Designing a minibinder against the antidote protein VapI

The target was the plasmid maintenance system antidote protein VapI from Microbulbifer.

Target sequence: MGERLEQVLRARKVRKVYPLALELGVNESCISRWRRDGAISTDNAIRLCRILDVSLDWLLCGRGQMDQHKGRSISDEEYAVIEALRLLPGEARHSILNLFAAIDSRLDNGS

Starting binder: SLSRKELLKLLREYVVELAKILSGGVKSEEDRKKVISLLEKIAEIGDKFSDPKAKEAAKKFKEWAEHFKKNGFSPDFLEKMN

Folding the sequences together gives this model.
């Protein structure tokens, strides 16, 4: 995550972190922690991706491309999933995230 | 068997539809049956993996589906899933 966040900040020409932190409603130290691959809450990750206009799958998991959410039905579908996760109860949301993670790790033994 | 891409697509579709019905409210028996069906389909995806966290997730979705089959759907359902 941290290296991909650095890529996004450069690509979006974010020169000062303070306006981003203010828009997110977090301290600048939170952004510094995320840039160093520190923990991020689901809510902050979703809002960060919306503000920076990047794919959540790409930022968090390295899947696909930074702009994969743009200009294609896959991008709309991904956005809809992000909003759906926000509406679900916390236990249901966490369980679904565990399923997405399991599907991601299937490559080592798929049979 | 379904590929990783196909499983991701199905899970995304089920999650979006589930959230849509729950956020708009369960207003009909058709809505209730659809929610139960979606919970069961999500559980079936989880049961395809040996990962303990995926098995636990599948179990929770199955238990929620069975709860709503027996007890119906209440307006405070979302609070009980927290």
């Amino acid at each position: 995550m941290g290296e991909r966040l650095e890529q996004v900040l450069r690509a979006r020409k974010v020169r000062k972190v303070y306006p981003l932190a203010l828009e997110l409603g977090v301290n600048e130290s939170c952004i510094s922690r995320w840039r160093r691959d520190g923990a991020i809450s689901t809510d902050n990750a979703i809002r960060l991706c919306r503000i920076l206009d990047v794919s959540l799958d790409w930022l968090l998991c390295g899947r696909g491309q930074m702009d994969q959410h743009k200009g294609r039905s896959i991008s709309d579908e991904e956005y809809a999933v992000i909003e759906a996760l926000r509406l679900l109860p916390g236990e249901a949301r966490h369980s679904i995230l565990n399923l997405f993670a399991a599907i991601d790790s299937r490559l080592d033994n798929g049979s | 068997s379904l590929s990783r891409k196909e499983l991701l697509k199905l899970l995304r579709e089920y999650v979006v539809e589930l959230a849509k019905i729950l956020s708009g409210g369960v207003k009909s028996e058709e809505d209730r049956k659809k929610v139960i069906s979606l919970l069961e389909k999500i559980a079936e995806i989880g049961d395809k993996f040996s990962d303990p966290k995926a098995k636990e997730a599948a179990k929770k979705f199955k238990e929620w589906a069975e709860h709503f089959k027996k007890n119906g759907f209440s307006p405070d359902f979302l609070e009980k899933m927290n």

All structures and binding outcomes here came from computer predictions of the complex, and none was measured.

Round 1 made the swap R4K in the binder's first helix. Arg4 had rested against the target's Ile103 and formed a salt bridge with its Asp104, while lying near the like charge of its Arg63. Predicted binding was essentially unchanged, so the starting design remained the reference. Lysine kept the packing and the salt bridge, suggesting that either long, positive side chain could serve.

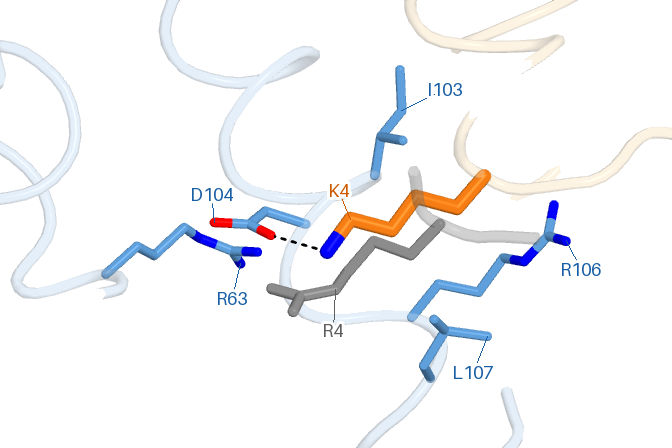
The R4K swap near target Arg63, Ile103 and Asp104, with the old side chain gray, the new one orange and target residues blue. Here and below, any dashes link polar atoms that lie close in one sampled model; the text follows the consensus of the predictions, so the two can differ.

Round 2 combined L2W, A54S and L78F. Binder Leu2 had made a backbone hydrogen bond to target Arg106, Ala54 had grazed target Leu99 and Ala102, and Leu78 had leaned on target Pro89. The prediction hardly moved, and the reference stayed. The new Trp2 found no lasting contact, Ser54 remained peripheral and Phe78 still met the proline. Binder Arg4 lost its salt bridge, so that link and the hydrogen bond looked dispensable here.

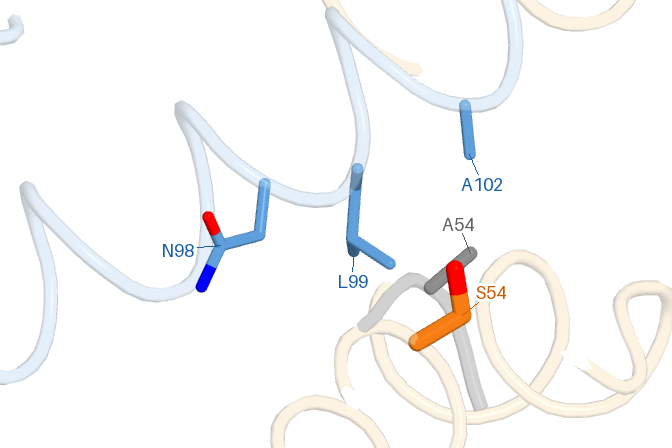
A54S beside target Asn98, Leu99 and Ala102.

Round 3 tried K60Y in the third helix, where Lys60 had formed a salt bridge with target Glu91. There was no appreciable predicted gain or loss, and the swap was not kept. Tyrosine lay against target Glu91 and Ala92, its ring perhaps making up for the missing charge pair.

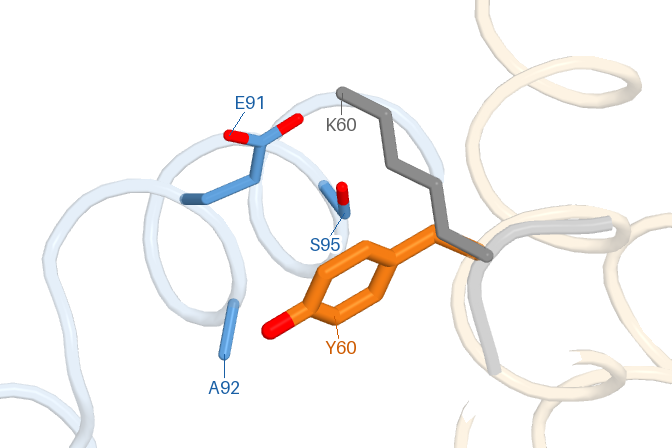
K60Y with target Glu91, Ala92 and Ser95.

Round 4 introduced L18P in the first helix, replacing a leucine that had touched target Leu88. The variant was predicted to bind far more weakly and was discarded. No reliable binding arrangement emerged. Proline lacks the backbone NH needed for helical hydrogen bonding, so it probably disrupted the helix.

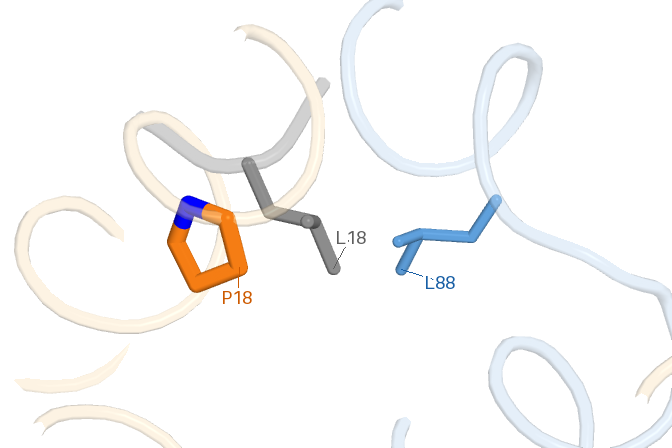
L18P next to target Leu88.

Round 5 brought together A19K, A54G and L78G. Binder Ala19 had nestled against target Ala84 and Leu88, Ala54 sat at the edge of the interface, and Leu78 had met target Pro89. The result was a large predicted loss, leaving the reference in place. Lys19 reached target Glu83, Ala84 and Leu87, but neither it nor binder Leu18 packed against target Leu88, and Gly78 lost the proline. The lysine may have crowded a nonpolar patch, or the flexible glycines may have loosened their helices.

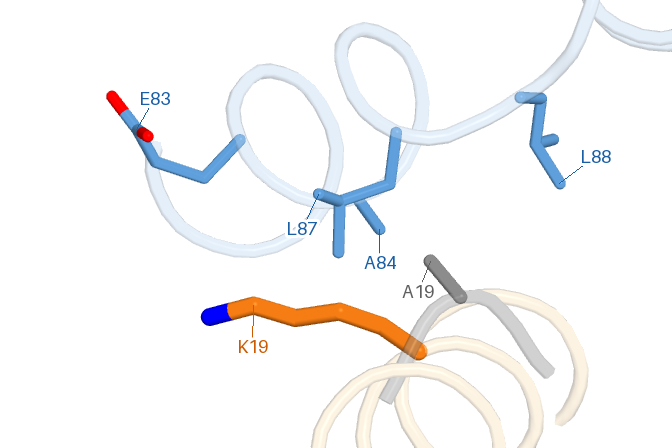
A19K among target Glu83, Ala84, Leu87 and Leu88.

Round 6 tested V15Y, A57Q and M81H. Binder Val15 had contacted target Ile96, Ala57 had sat against target Ser95 and Leu99, and Met81 had touched target Pro89 while bonding backbone to backbone with target Glu91. Predicted binding was weaker, and the set was dropped. Tyr15 spread across more of the target and Gln57 hydrogen-bonded to target Ser95, but His81 lost the backbone bond and binder Leu7 left target Ile103. The added bulk may have unsettled the fit, though no single swap could be blamed.

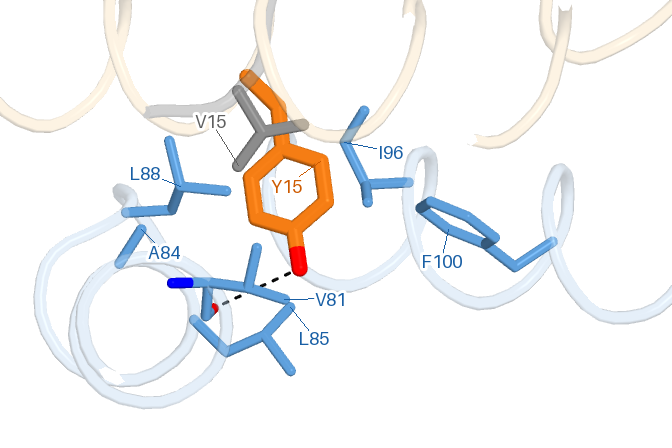
V15Y amid target Ala84, Leu85, Ile96 and Phe100.

Round 7 made A57K alone, replacing the alanine that faced target Ser95 and Leu99. This was predicted to destabilize the complex, so alanine stayed. Lysine met target Asn98 instead, while binder Leu7 and Phe49 lost contact with target Ile103 and Ala102, respectively. A small side chain here probably let the helices sit close together.

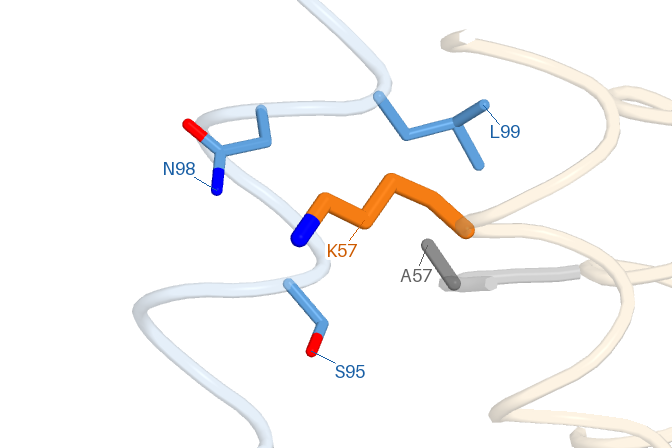
A57K near target Ser95, Asn98 and Leu99.

In round 8, W64L replaced a third-helix tryptophan that had covered target Glu91 and Ala92. The variant was predicted to bind more weakly and was set aside. Leucine made no persistent contact with the target, apparently lacking the reach of the broad indole ring.

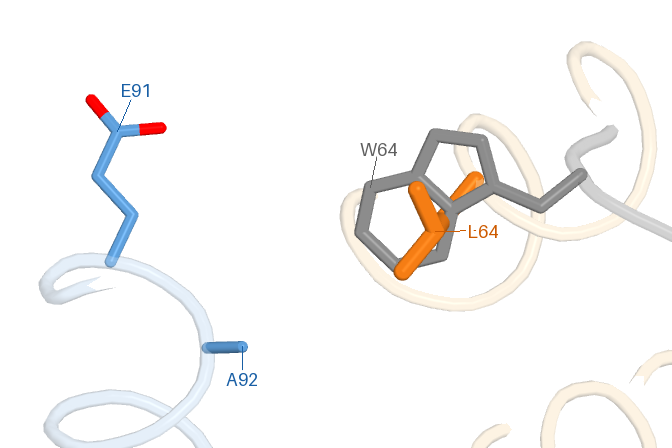
W64L opposite target Glu91 and Ala92.

Round 9 returned with L18V to the binder leucine that touched target Leu88. Predicted binding held about level, and the reference was retained. Valine only brushed the target leucine, while binder Arg12 gained a salt bridge to target Glu78. This tolerance suggested that proline's earlier effect arose from the backbone more than from lost packing.

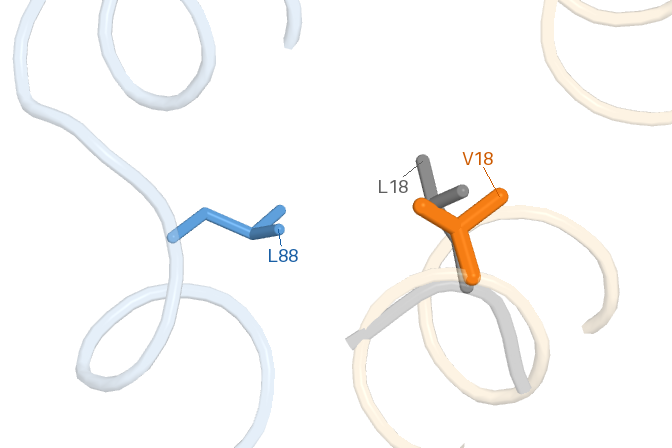
L18V beside target Leu88.

Round 10 combined G46I, F49W and L78D. Binder Gly46, in the second helix, had skimmed target Leu99; Phe49, in a loop, had lain against target Ala102, Ile103 and Arg106; and Leu78 had touched target Pro89. Predicted binding was much weaker, and none was kept. With no dependable model of the complex, the cause was uncertain. Crowding at positions 46 and 49 was plausible, as was the cost of a charge beside the target's proline.

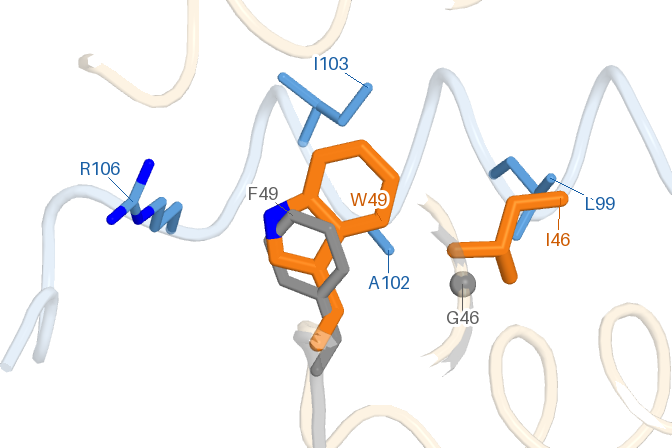
F49W and G46I laid onto the earlier design's pose, near target Leu99, Ala102, Ile103 and Arg106.

Round 11 made L2I, L11Y and F61L. Binder Leu2 had supplied the backbone bond to target Arg106, Leu11 had packed against target Leu99 and Phe100, and Phe61 against target Ala92, Ser95 and Ile96. The trio was predicted to destabilize the complex severely and was rejected. Leu61 kept the same partners and Tyr11 hydrogen-bonded to the target's backbone, but the binder shifted, with its Arg4 and Leu7 leaving target Ile103. Tyrosine may have been too large, though it was not tested alone.

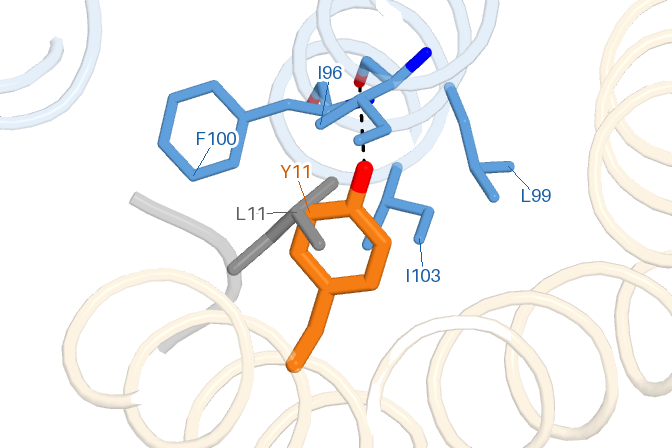
L11Y among target Ile96, Leu99, Phe100 and Ile103.

Round 12 tried K80L in the fourth helix, where Lys80 had made no lasting contact with the target. The variant was predicted to bind more tightly and became the reference. Leucine made no such contact either, so its contacts did not explain the gain. It may have steadied the binder's own fold.

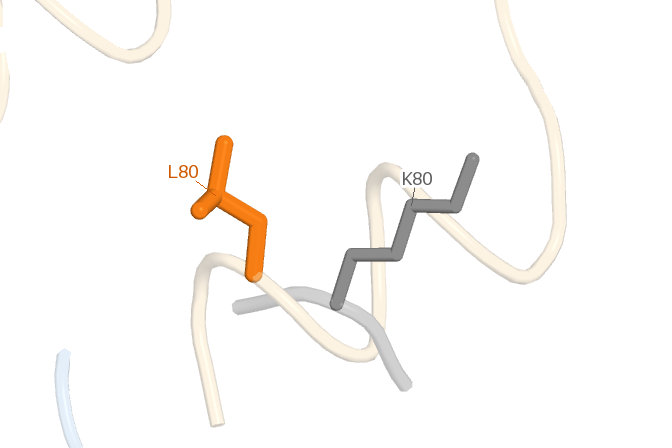
K80L, with no target residue close enough to be drawn.

Round 13 added R12M, K41R and F49L. In the new reference, binder Arg12 had packed against target Val81 and Phe100 and formed a salt bridge with target Glu78. Binder Lys41 had no steady partner, and Phe49 had touched target Ala102 and Ile103. Predicted binding stayed much the same, so these swaps were not adopted. Met12 kept the packing and also reached target Glu77, Arg41 stayed out of contact, and Leu49 held only the isoleucine. Position 12 seemed to need length more than charge.

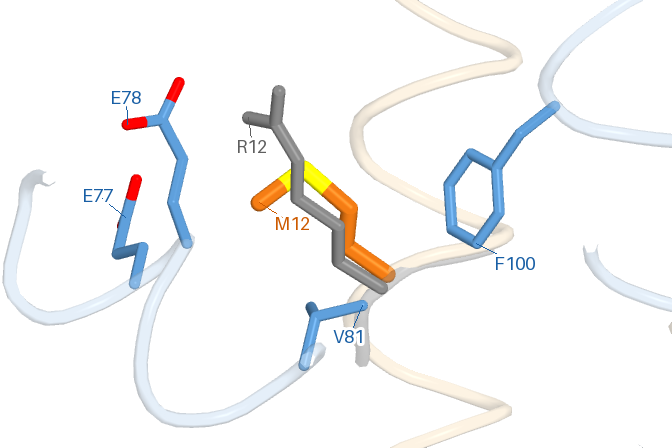
R12M with target Glu77, Glu78, Val81 and Phe100.

Round 14 tested S3Q, G46D and W64Y. Binder Ser3 had no steady partner, Gly46 had grazed target Leu99, and Trp64 had covered target Glu91 and Ala92. A predicted loss followed, and the reference stood. Gln3 stayed clear of the target, Tyr64 kept only the alanine, and Asp46 pressed against target Leu99, which binder Ala57 no longer touched. Either the smaller ring or a charge against a nonpolar residue could have been responsible.

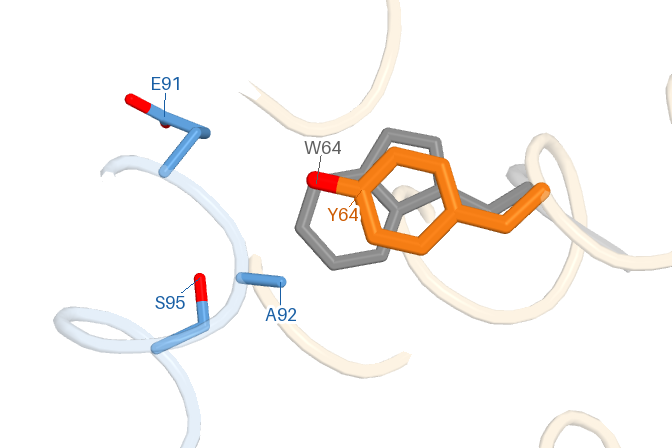
W64Y near target Glu91, Ala92 and Ser95.

Round 15 combined L2I, L11V and K60N. Binder Leu2 by now had no stable contact, Leu11 had rested on target Leu99 and Phe100, and Lys60 had paired with target Glu91. The variant was predicted to bind much more weakly and was dropped. Ile2 stayed out of contact, Val11 kept its partners and Asn60 hydrogen-bonded to target Glu91 and Ser95, but binder Ala57 lost target Leu99. Since tyrosine had been tolerated at position 60, the missing salt bridge alone was an unlikely explanation. The shorter side chains may have packed less well.

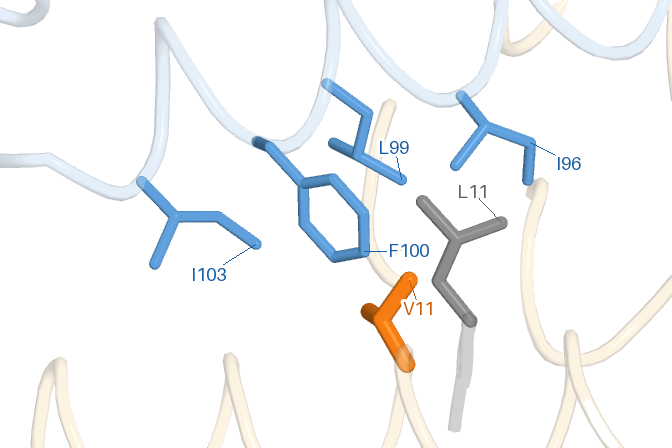
L11V facing target Ile96, Leu99, Phe100 and Ile103.

Round 16 made L8K, R12M and I36L. Binder Leu8 had lain against target Phe100 and Ile103, Arg12 had spanned target Glu78, Val81 and Phe100, and Ile36 had no steady target contact. Predicted binding was stronger, and all three swaps entered the reference. Lys8 preserved the packing and added a salt bridge to target Asp104, Met12 traded its salt bridge for contact with target Glu77, and Leu36 stayed off the interface. Lysine's nonpolar stem and charged tip plausibly suited its site, but the gain belonged to the set.

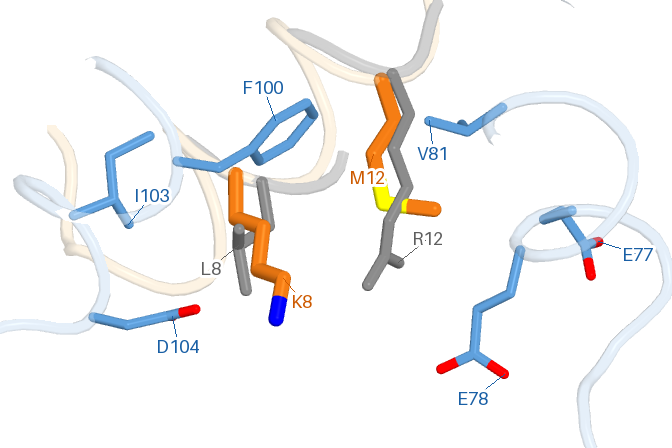
R12M and L8K along target Glu77, Glu78, Val81, Phe100, Ile103 and Asp104.

Round 17 tried V15Y alone, replacing a valine that now contacted target Leu85 and Ile96. The swap was predicted to destabilize the complex and was not kept. Tyrosine added contact with target Ala84 and a hydrogen bond to the backbone of target Leu88, but binder Phe61 lost target Ile96 and binder Met81 lost target Pro89. The ring probably made room for itself at its neighbors' expense.

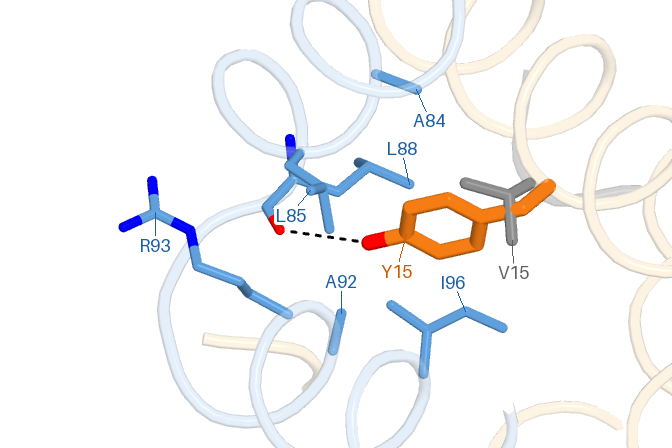
V15Y among target Ala84, Leu85, Leu88 and Ile96.

The best design overall came from round 16 and carried L8K, R12M, I36L and K80L. It was predicted to bind far more tightly than the starting design, with a confidently modelled interface.

Final binder: SLSRKELKKLLMEYVVELAKILSGGVKSEEDRKKVLSLLEKIAEIGDKFSDPKAKEAAKKFKEWAEHFKKNGFSPDFLELMN

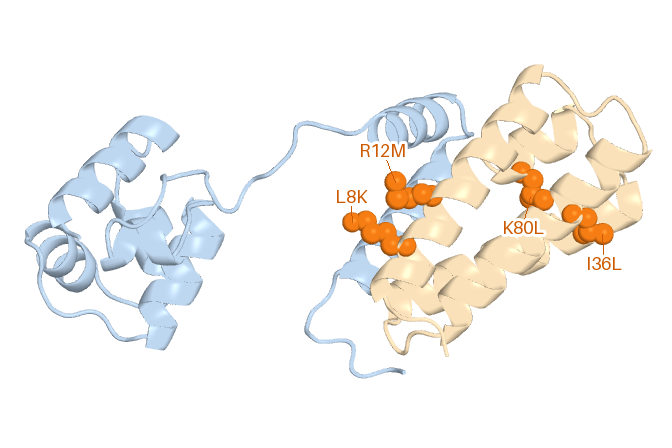
The whole final complex, with the target pale blue, the binder pale orange and side chains that differ from the start as orange spheres.

The predictions favor a close, largely nonpolar fit along the target's Val81, Leu85, Leu88, Ile96, Leu99, Phe100 and Ile103. On the binder, that means compact Val15 and Ala57, a medium aliphatic residue at 18, and the broad Trp64 over target Glu91 and Ala92. Leu11, Ala19 and Phe61 also line the interface, and binder Met81 bonds to the target's backbone, although these were only changed in groups.

At the edges, the predictions favor long binder side chains: Lys8 reaching target Asp104, Met12 lying across target Val81, and lysine or tyrosine at 60 against target Glu91. Leucine at 80 is favored even without direct contact. They argue against proline at 18, tyrosine at 15, lysine at 57 and a smaller residue at 64, and less certainly against resizing Leu11 or filling the space at Gly46. A new hydrogen bond is not expected to help if making it displaces the surrounding packing.